Scientist: How does an antibody grip a site where exposed hydrophobic side chains sit among acidic ones, beside a glycine-rich loop that offers mostly backbone? That is the problem on the Toprim domain of the recombination protein RecR from Pseudomonas aeruginosa.

The target sequence is: SLLCVVEGPLDVFAVEQTGYRGRYFVLKGHLSPLDGLGPEAIGIPELEARIRDGAFSEVILATNPTVEGEATAHYIAQLLAGRGLTLSRIAHGVP

The starting antibody Fv is: VH: QVQLVQSGAEVKKPGSSVKVSCKASGGTFSRDVIHWVRQAPGQGLEWIGRIILSRGKINYNQKFKGRATITADKSTSTAYMELSSLRSEDTAVYYCARDDLSLLFGMAYWGQGTLVTVSS VL: QIQLTQSPSSLSASVGDRVTITCSASSSIETLYWYQQKPGKAPKAWIYYGKILLSGVPSRFSGSGSGTDYTLTISSLQPEDFATYYCQQEGPKYTTFGGGTKVEIK

Co-folded model of the target and the binder:
């Protein structure tokens, strides 16, 4: 099954508009060293646990097309590498 | 490939100023954080300040507030740090360092350093 | 401003020893980095977010900790690990370096 990772709740709405009908993990924002926001602050350990406990075959990194969103996606991709998951990256526009 | 090239060594008298340049090549300058860090002989790393180009924001270590001025010229991809009212204890190697915020690696790219010697 | 205190300030150890360096922050943080610096050279980024190794960093290095207490560990010290190690914190108004830990090989 598919898990789509987004930065916040409003992003679920934006991704739903593309026709995606899988499951979501909603982070508490994005990684930002300048703002002191690390993996724990935005819920990455909880994401890791969800993936460990779930039966997902693909994780879609749908953080925003911003510097912070790309950084967050890159971090999560490195964290999840080598676990037998298909990792993909999409960037979505929010109207 | 990312490179940071700094201006050459300088010998200065107490009370004068020095301006060190740091030219970046490779990568995208406008999203960088450029830090300035110095190291006196036999001493540790001391942060002077940074310019956050994506936010148009500059922060200084309070120790250097009033003496340090950090600027950048986006058209030449060059950052500058000027330190005024120099004293002998300002003798150090001055580094610029680049943090590409999209990578999260911290200060992954460093200039070669600029030796500034302040002698009376 | 957050202060970082590294311990020890220096140490000597033998090849093959397990070495642990600590970095204590004056308040809770997540944005902690480690750097390796060899004499006469600029520092190299080594570990980010307290625990993730940069590319090319040997697997004998590890980072751990959270909140106010972070460690860098070398599981089996090698001659090329002679260096000074700095922790560094990134925040909204400041970045701060620790005082450094000089590692000498006996």
């Amino acid at each position: 099954s598919l898990l789509c990772v987004v930065e916040g709740p409003l992003d679920v709405f934006a991704v739903e508009q593309t026709g995606y009908r899988g499951r979501y993990f909603v982070l508490k924002g994005h990684l930002s060293p300048l703002d002191g926001l690390g993996p724990e602050a935005i819920g990455i350990p909880e994401l890791e646990a969800r993936i460990r406990d779930g039966a997902f075959s693909e994780v879609i990194l749908a953080t925003n097309p911003t510097v912070e969103g790309e950084a967050t996606a890159h971090y999560i991709a490195q964290l999840l590498a080598g676990r037998g998951l298909t990792l993909s990256r999409i960037a979505h526009g929010v109207p | 490939q990312v490179q940071l090239v700094q201006s050459g060594a300088e010998v200065k008298k107490p009370g004068s100023s020095v301006k060190v340049s740091c030219k970046a090549s490779g990568g995208t300058f406008s999203r960088d954080v450029i830090h300035w860090v110095r190291q006196a002989p036999g001493q540790g790393l001391e942060w002077i300040g940074r310019i956050i180009l994506s936010r148009g924001k500059i922060n200084y270590n309070q120790k250097f507030k009033g003496r340090a001025t950090i600027t950048a010229d986006k058209s030449t991809s060059t950052a500058y740090m000027e330190l005024s009212s120099l004293r002998s204890e300002d003798t150090a190697v001055y580094y610029c360092a680049r943090d590409d915020l999209s990578l999260l690696f911290g200060m992954a790219y460093w200039g070669q350093g600029t030796l500034v010697t302040v002698s009376s | 401003q957050i202060q970082l205190t590294q311990s020890p300030s220096s140490l000597s150890a033998s090849v093959g020893d397990r070495v642990t360096i600590t970095c204590s922050a004056s308040s809770s943080i997540e944005t902690l980095y480690w750097y390796q610096q060899k004499p006469g050279k600029a520092p190299k980024a080594w570990i980010y977010y307290g625990k993730i190794l940069l590319s090319g960093v040997p697997s004998r290095f590890s980072g751990s900790g959270s909140g106010t207490d972070y460690t860098l560990t070398i599981s089996s010290l090698q001659p090329e690990d002679f260096a000074t190690y700095y922790c560094q914190q990134e925040g909204p108004k400041y970045t701060t370096f620790g005082g450094g830990t000089k590692v000498e090989i006996k």

Colleague: Every structure and binding outcome here is a computational prediction, and none comes from an assay. HC and LC mark the antibody's heavy and light chains, each numbered sequentially, and residues without either label belong to the target.

Scientist: The first trial combines HC R55W, HC L103A and HC F105N. What happens?

Colleague: HC R55, in CDR-H2, rests against L34 and forms salt bridges with D35 and E68, while the two CDR-H3 residues only graze H74. Predicted affinity falls sharply, and the starting Fv remains the working design. No reliable binding geometry emerges. Losing the positive charge between two acids is a plausible cause, although the CDR-H3 replacements may contribute.

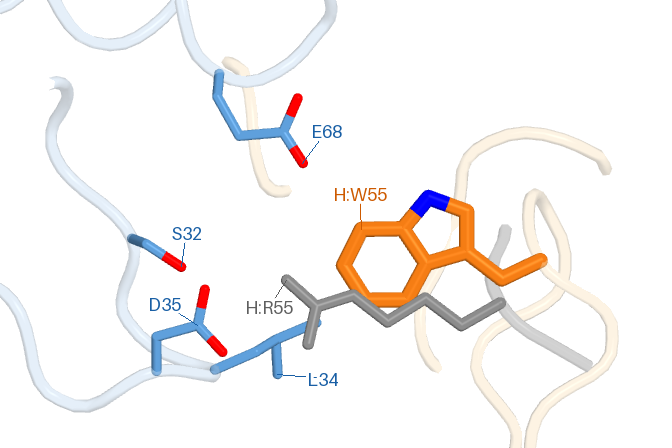
HC R55W is shown near L34, D35 and E68, with the old side chain gray, the new one orange and target residues blue. The close-ups each come from a single predicted structure, whose polar contacts are dashed; the description keeps to bonds found in a majority of the models.

Scientist: What about HC D32Y with LC T31N?

Colleague: HC D32 has no stable contact, and LC T31, in CDR-L1, lies against P33 and G36. The pair ranks worse and is dropped. The asparagine hydrogen-bonds to the P33 backbone and the tyrosine finds no partner. Packing against L31, L34 and Y75 thins elsewhere, which may outweigh the new bond.

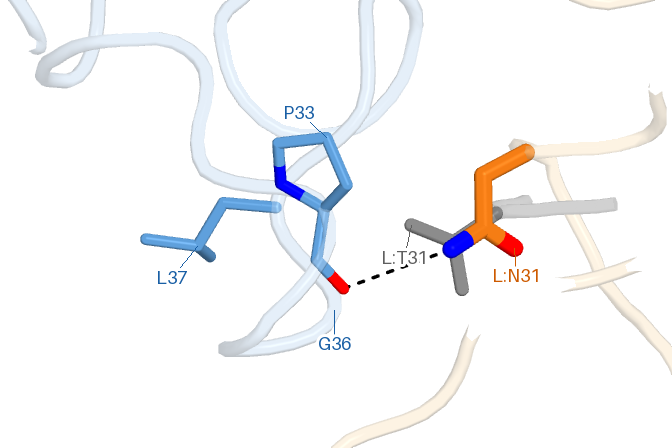
LC T31N is shown with P33, G36 and L37.

Scientist: And HC R31K, LC E30D and LC T95V?

Colleague: HC R31 touches V67, and LC T95 makes no lasting contact. LC E30 lies along G38 and E40, hydrogen-bonding to the backbone of E40 and A41. Predicted affinity is essentially unchanged, so nothing is kept. The aspartate adds a backbone bond at G38, but the lysine leaves V67 and the valine stays unengaged. Gains and losses may cancel.

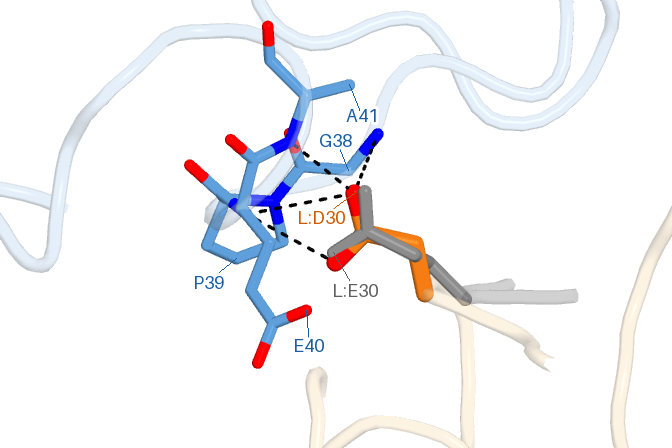
LC E30D appears beside G38, P39, E40 and A41.

Scientist: How do HC V33T and HC S102L fare?

Colleague: HC V33 sits against L34, and HC S102 skims V67, E70 and A71. The calculation disfavors the pair, and it is set aside. The leucine reaches V67 and E68, but the threonine hardly meets L34, and HC R55 and HC L101 slip off it too. Disrupting that hydrophobic cluster is a likely cost.

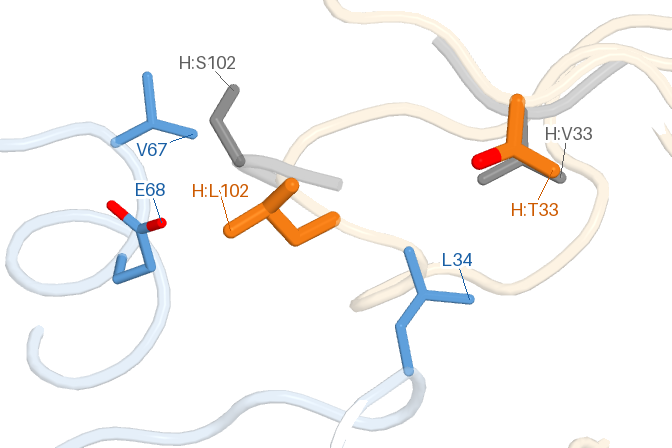
HC S102L and HC V33T are shown near L34, V67 and E68, with the old binder overlaid on the new pose.

Scientist: What follows from LC T31G with LC I52M?

Colleague: LC T31 covers P33 and G36, and LC I52, in CDR-L2, touches Y75. The ranking holds level, and the working design stays. The longer, flexible methionine spans Y75, Q78 and L79, whereas glycine gives up the loop contacts, so one may offset the other.

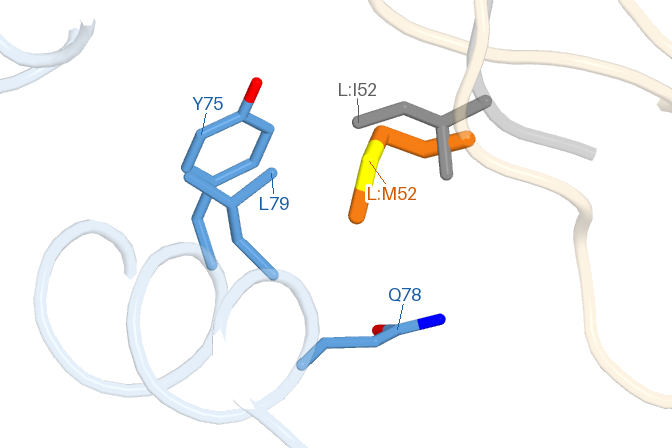
LC I52M is drawn with Y75, Q78 and L79.

Scientist: Suppose two glutamates become hydrophobic, with LC E30L and LC E90I?

Colleague: LC E30 holds the backbone of E40 and A41, despite the nearby negative charge, and LC E90, in CDR-L3, meets P33 and L34. Predicted affinity is slightly lower, so neither is adopted. The antibody shifts, with leucine on G36 and isoleucine on P33. Leucine's side chain cannot hydrogen-bond, which may cost more than relieving the charge repulsion gains.

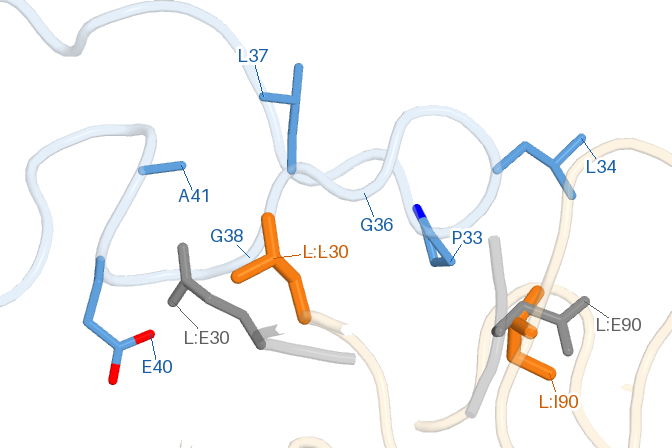
LC E30L and LC E90I appear with P33, L34, G36, E40 and A41.

Scientist: What about HC S102L, LC T31I and LC I52M together?

Colleague: The serine skims V67, E70 and A71, the threonine meets P33 and G36, and the isoleucine touches Y75. Predicted affinity rises, and this becomes the working design. HC L102 rests on E70, LC I31 covers P33, G36 and G38, and LC M52 again spans Y75, Q78 and L79. Broader nonpolar packing probably helps. LC T31I is the only replacement not seen earlier, but the combination may be what matters.

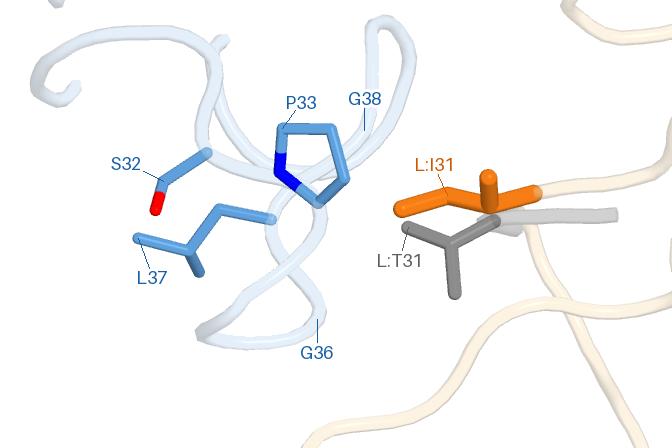
LC T31I is shown against P33, G36 and G38.

Scientist: From there, what do HC R55K, LC I31Q and LC Y33K do?

Colleague: HC R55 holds L34 and D35, LC I31 covers the loop, and LC Y33 brushes P33. The set is predicted to impair binding and is discarded. In a shifted pose, the glutamine touches P33 and bonds to its backbone, but neither lysine engages firmly. The lost D35 salt bridge and reduced loop coverage could both contribute.

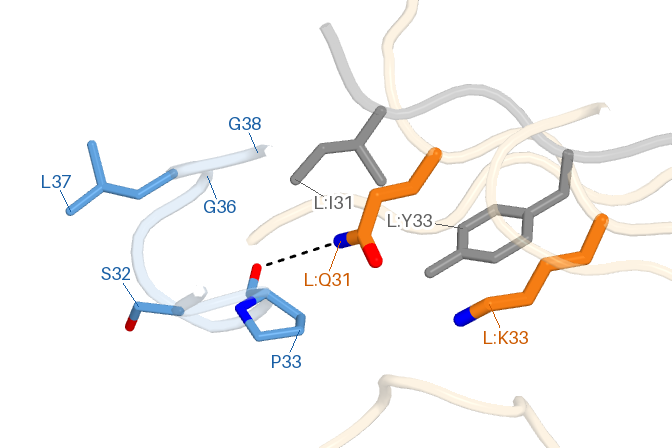
LC I31Q and LC Y33K are drawn near P33, G36 and G38.

Scientist: And HC V33T, LC E30D and LC E90V?

Colleague: HC V33 touches L34, LC E30 now bonds to the backbone of G38, E40 and A41, and LC E90 meets P33. This trial ranks slightly better, and all three carry forward. Aspartate keeps those bonds, valine keeps P33, and threonine lets go of L34. The contacts don't explain the gain, though removing a charge beside the proline might help.

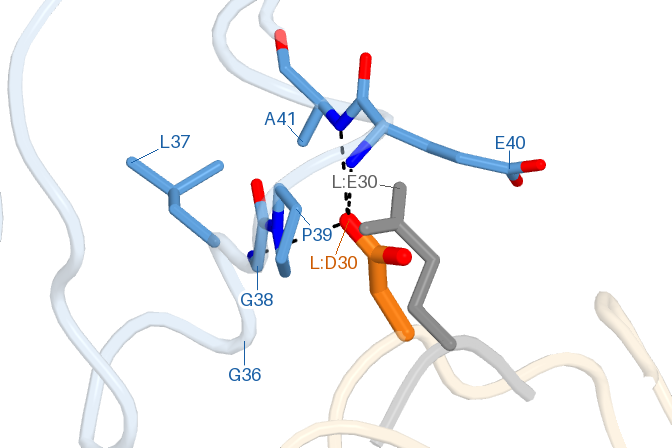
LC E30D appears alongside G38, E40 and A41.

Scientist: What happens in CDR-H3 with HC L103I and HC L104G?

Colleague: HC L103 has no persistent partner, while HC L104 lies against P33 and A71. Predicted affinity is slightly higher, and both join the working design. The new residues make only glancing contact, but HC L101 regains L34, HC L102 reaches E68, and LC Y48 hydrogen-bonds to Q78. Glycine may let the loop settle differently, though its effect is not isolated.

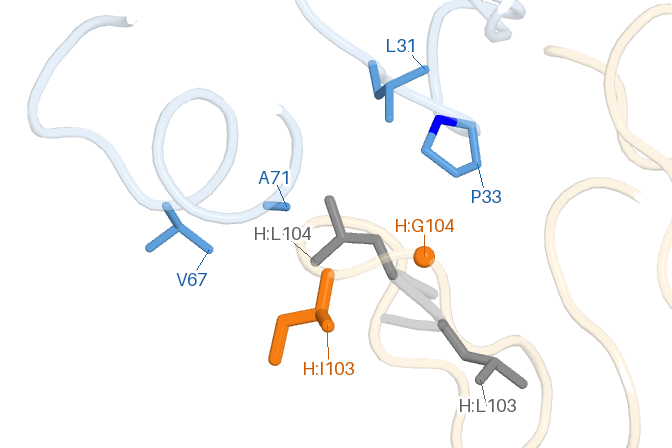
HC L104G and HC L103I are shown with L31, P33, V67 and A71.

Scientist: How about HC R31K, LC I31L and LC V90F?

Colleague: HC R31 is by now unengaged, LC I31 covers P33 and G36 through G38, and LC V90 grazes P33. Predicted affinity falls steeply, so none is retained. Each new residue has much the same contacts as the old, leaving the drop unexplained. The bulky phenylalanine might strain its surroundings, but that is conjecture.

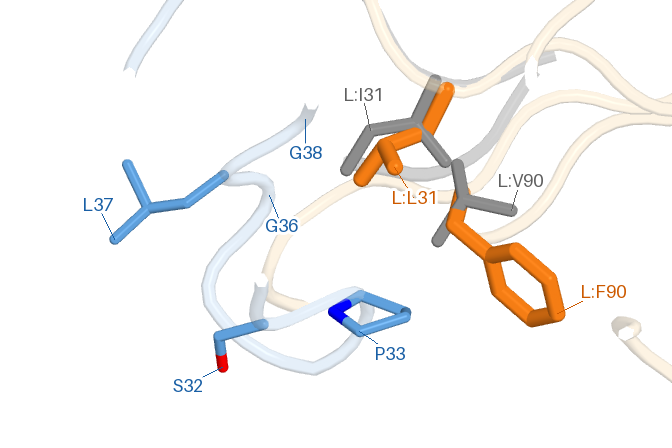
LC I31L and LC V90F appear near P33, G36, L37 and G38.

Scientist: What of HC L101V, HC L102M and LC D30N?

Colleague: HC L101 touches L34, HC L102 meets V67 and E68, and LC D30 holds the backbone of G38, E40 and A41. The calculation shows no real preference, and the working design stands. Valine moves to V67, methionine to A71 and H74, and asparagine bonds to the G36 backbone. HC F105 picks up P33 and L34, perhaps compensating for what is lost.

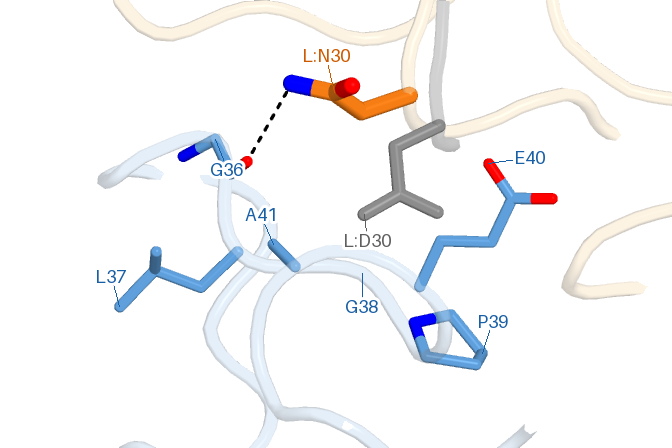
LC D30N is drawn with the stretch from G36 to A41.

Scientist: And HC G106A, LC I31L and LC M52I?

Colleague: HC G106 lacks a stable contact, LC I31 covers the loop, and LC M52 spans Y75, Q78 and L79. The set ranks worse and is left behind. The alanine stays unengaged and the isoleucine keeps methionine's partners, but the leucine misses L37. HC L101 also loses L34, and LC Y48 its bond to Q78, so the cost may be spread out.

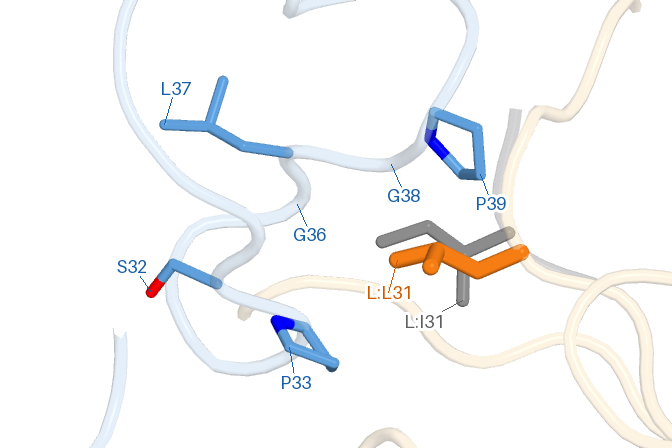
LC I31L is shown beside P33, G36, L37 and G38.

Scientist: What do HC I52Y and LC I31V do?

Colleague: HC I52 rests on L34, and LC I31 reaches from P33 to G38. The pair is disfavored by the calculation and is not kept. Tyrosine still meets L34, but HC R55 loses both L34 and its D35 salt bridge, suggesting that the ring displaces it. The shorter valine also misses G38.

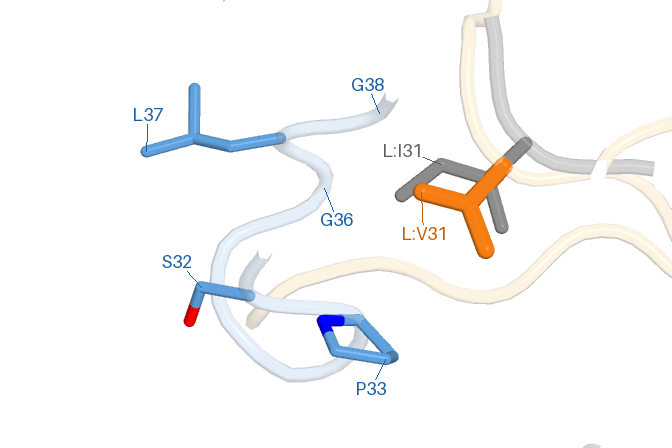
LC I31V appears with P33, G36, L37 and G38.

Scientist: What about HC L102R with LC I31L?

Colleague: HC L102 lies on V67 and E68, and LC I31 on P33 and G36 through G38. Predicted affinity hardly moves, and the working design is unchanged. Arginine only skims V67 and A71, forming no salt bridge, while leucine preserves the loop contacts. Leucine therefore seems tolerable here, which points toward its companions in the earlier losses.

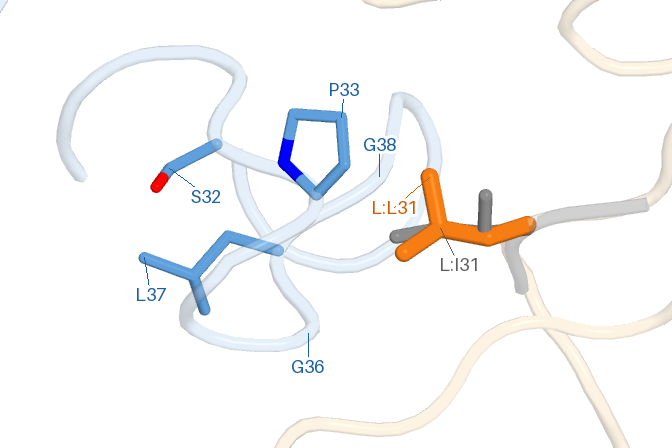
LC I31L is drawn against P33, G36, L37 and G38.

Scientist: Which design comes out best overall?

Colleague: The one carrying HC V33T, S102L, L103I and L104G, with LC E30D, T31I, I52M and E90V. Its predicted affinity is far higher than the starting Fv's, and its interface is modelled with confidence.

Its sequence is: VH: QVQLVQSGAEVKKPGSSVKVSCKASGGTFSRDTIHWVRQAPGQGLEWIGRIILSRGKINYNQKFKGRATITADKSTSTAYMELSSLRSEDTAVYYCARDDLLIGFGMAYWGQGTLVTVSS VL: QIQLTQSPSSLSASVGDRVTITCSASSSIDILYWYQQKPGKAPKAWIYYGKMLLSGVPSRFSGSGSGTDYTLTISSLQPEDFATYYCQQVGPKYTTFGGGTKVEIK

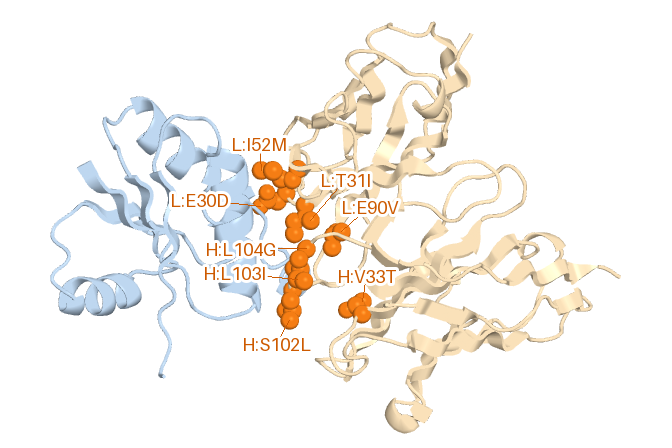
The final complex shows the target in pale blue, the binder in pale orange, and side chains that differ from the start as orange spheres.

Scientist: So what does this target want from a binder?

Colleague: The predictions favor nonpolar coverage with a few polar anchors, although grouped replacements make each preference an inference. Around L34, they favor aliphatic HC I52 and HC L101, with HC R55 pairing with D35. HC L102 covers V67 and E68, but that position appears permissive.

Along the glycine-rich loop, they favor a sizeable aliphatic side chain like LC I31 and a backbone hydrogen-bond partner like LC D30. LC Y49 bridges L31, P33, P39 and Y75, while LC M52 spans Y75, Q78 and L79, supported by LC Y48 and LC K51.

Sets that remove the arginine at HC 55, put an amide at LC 31, or add an aromatic ring at HC 52 or LC 90 all rank worse, so the predictions favor avoiding those choices.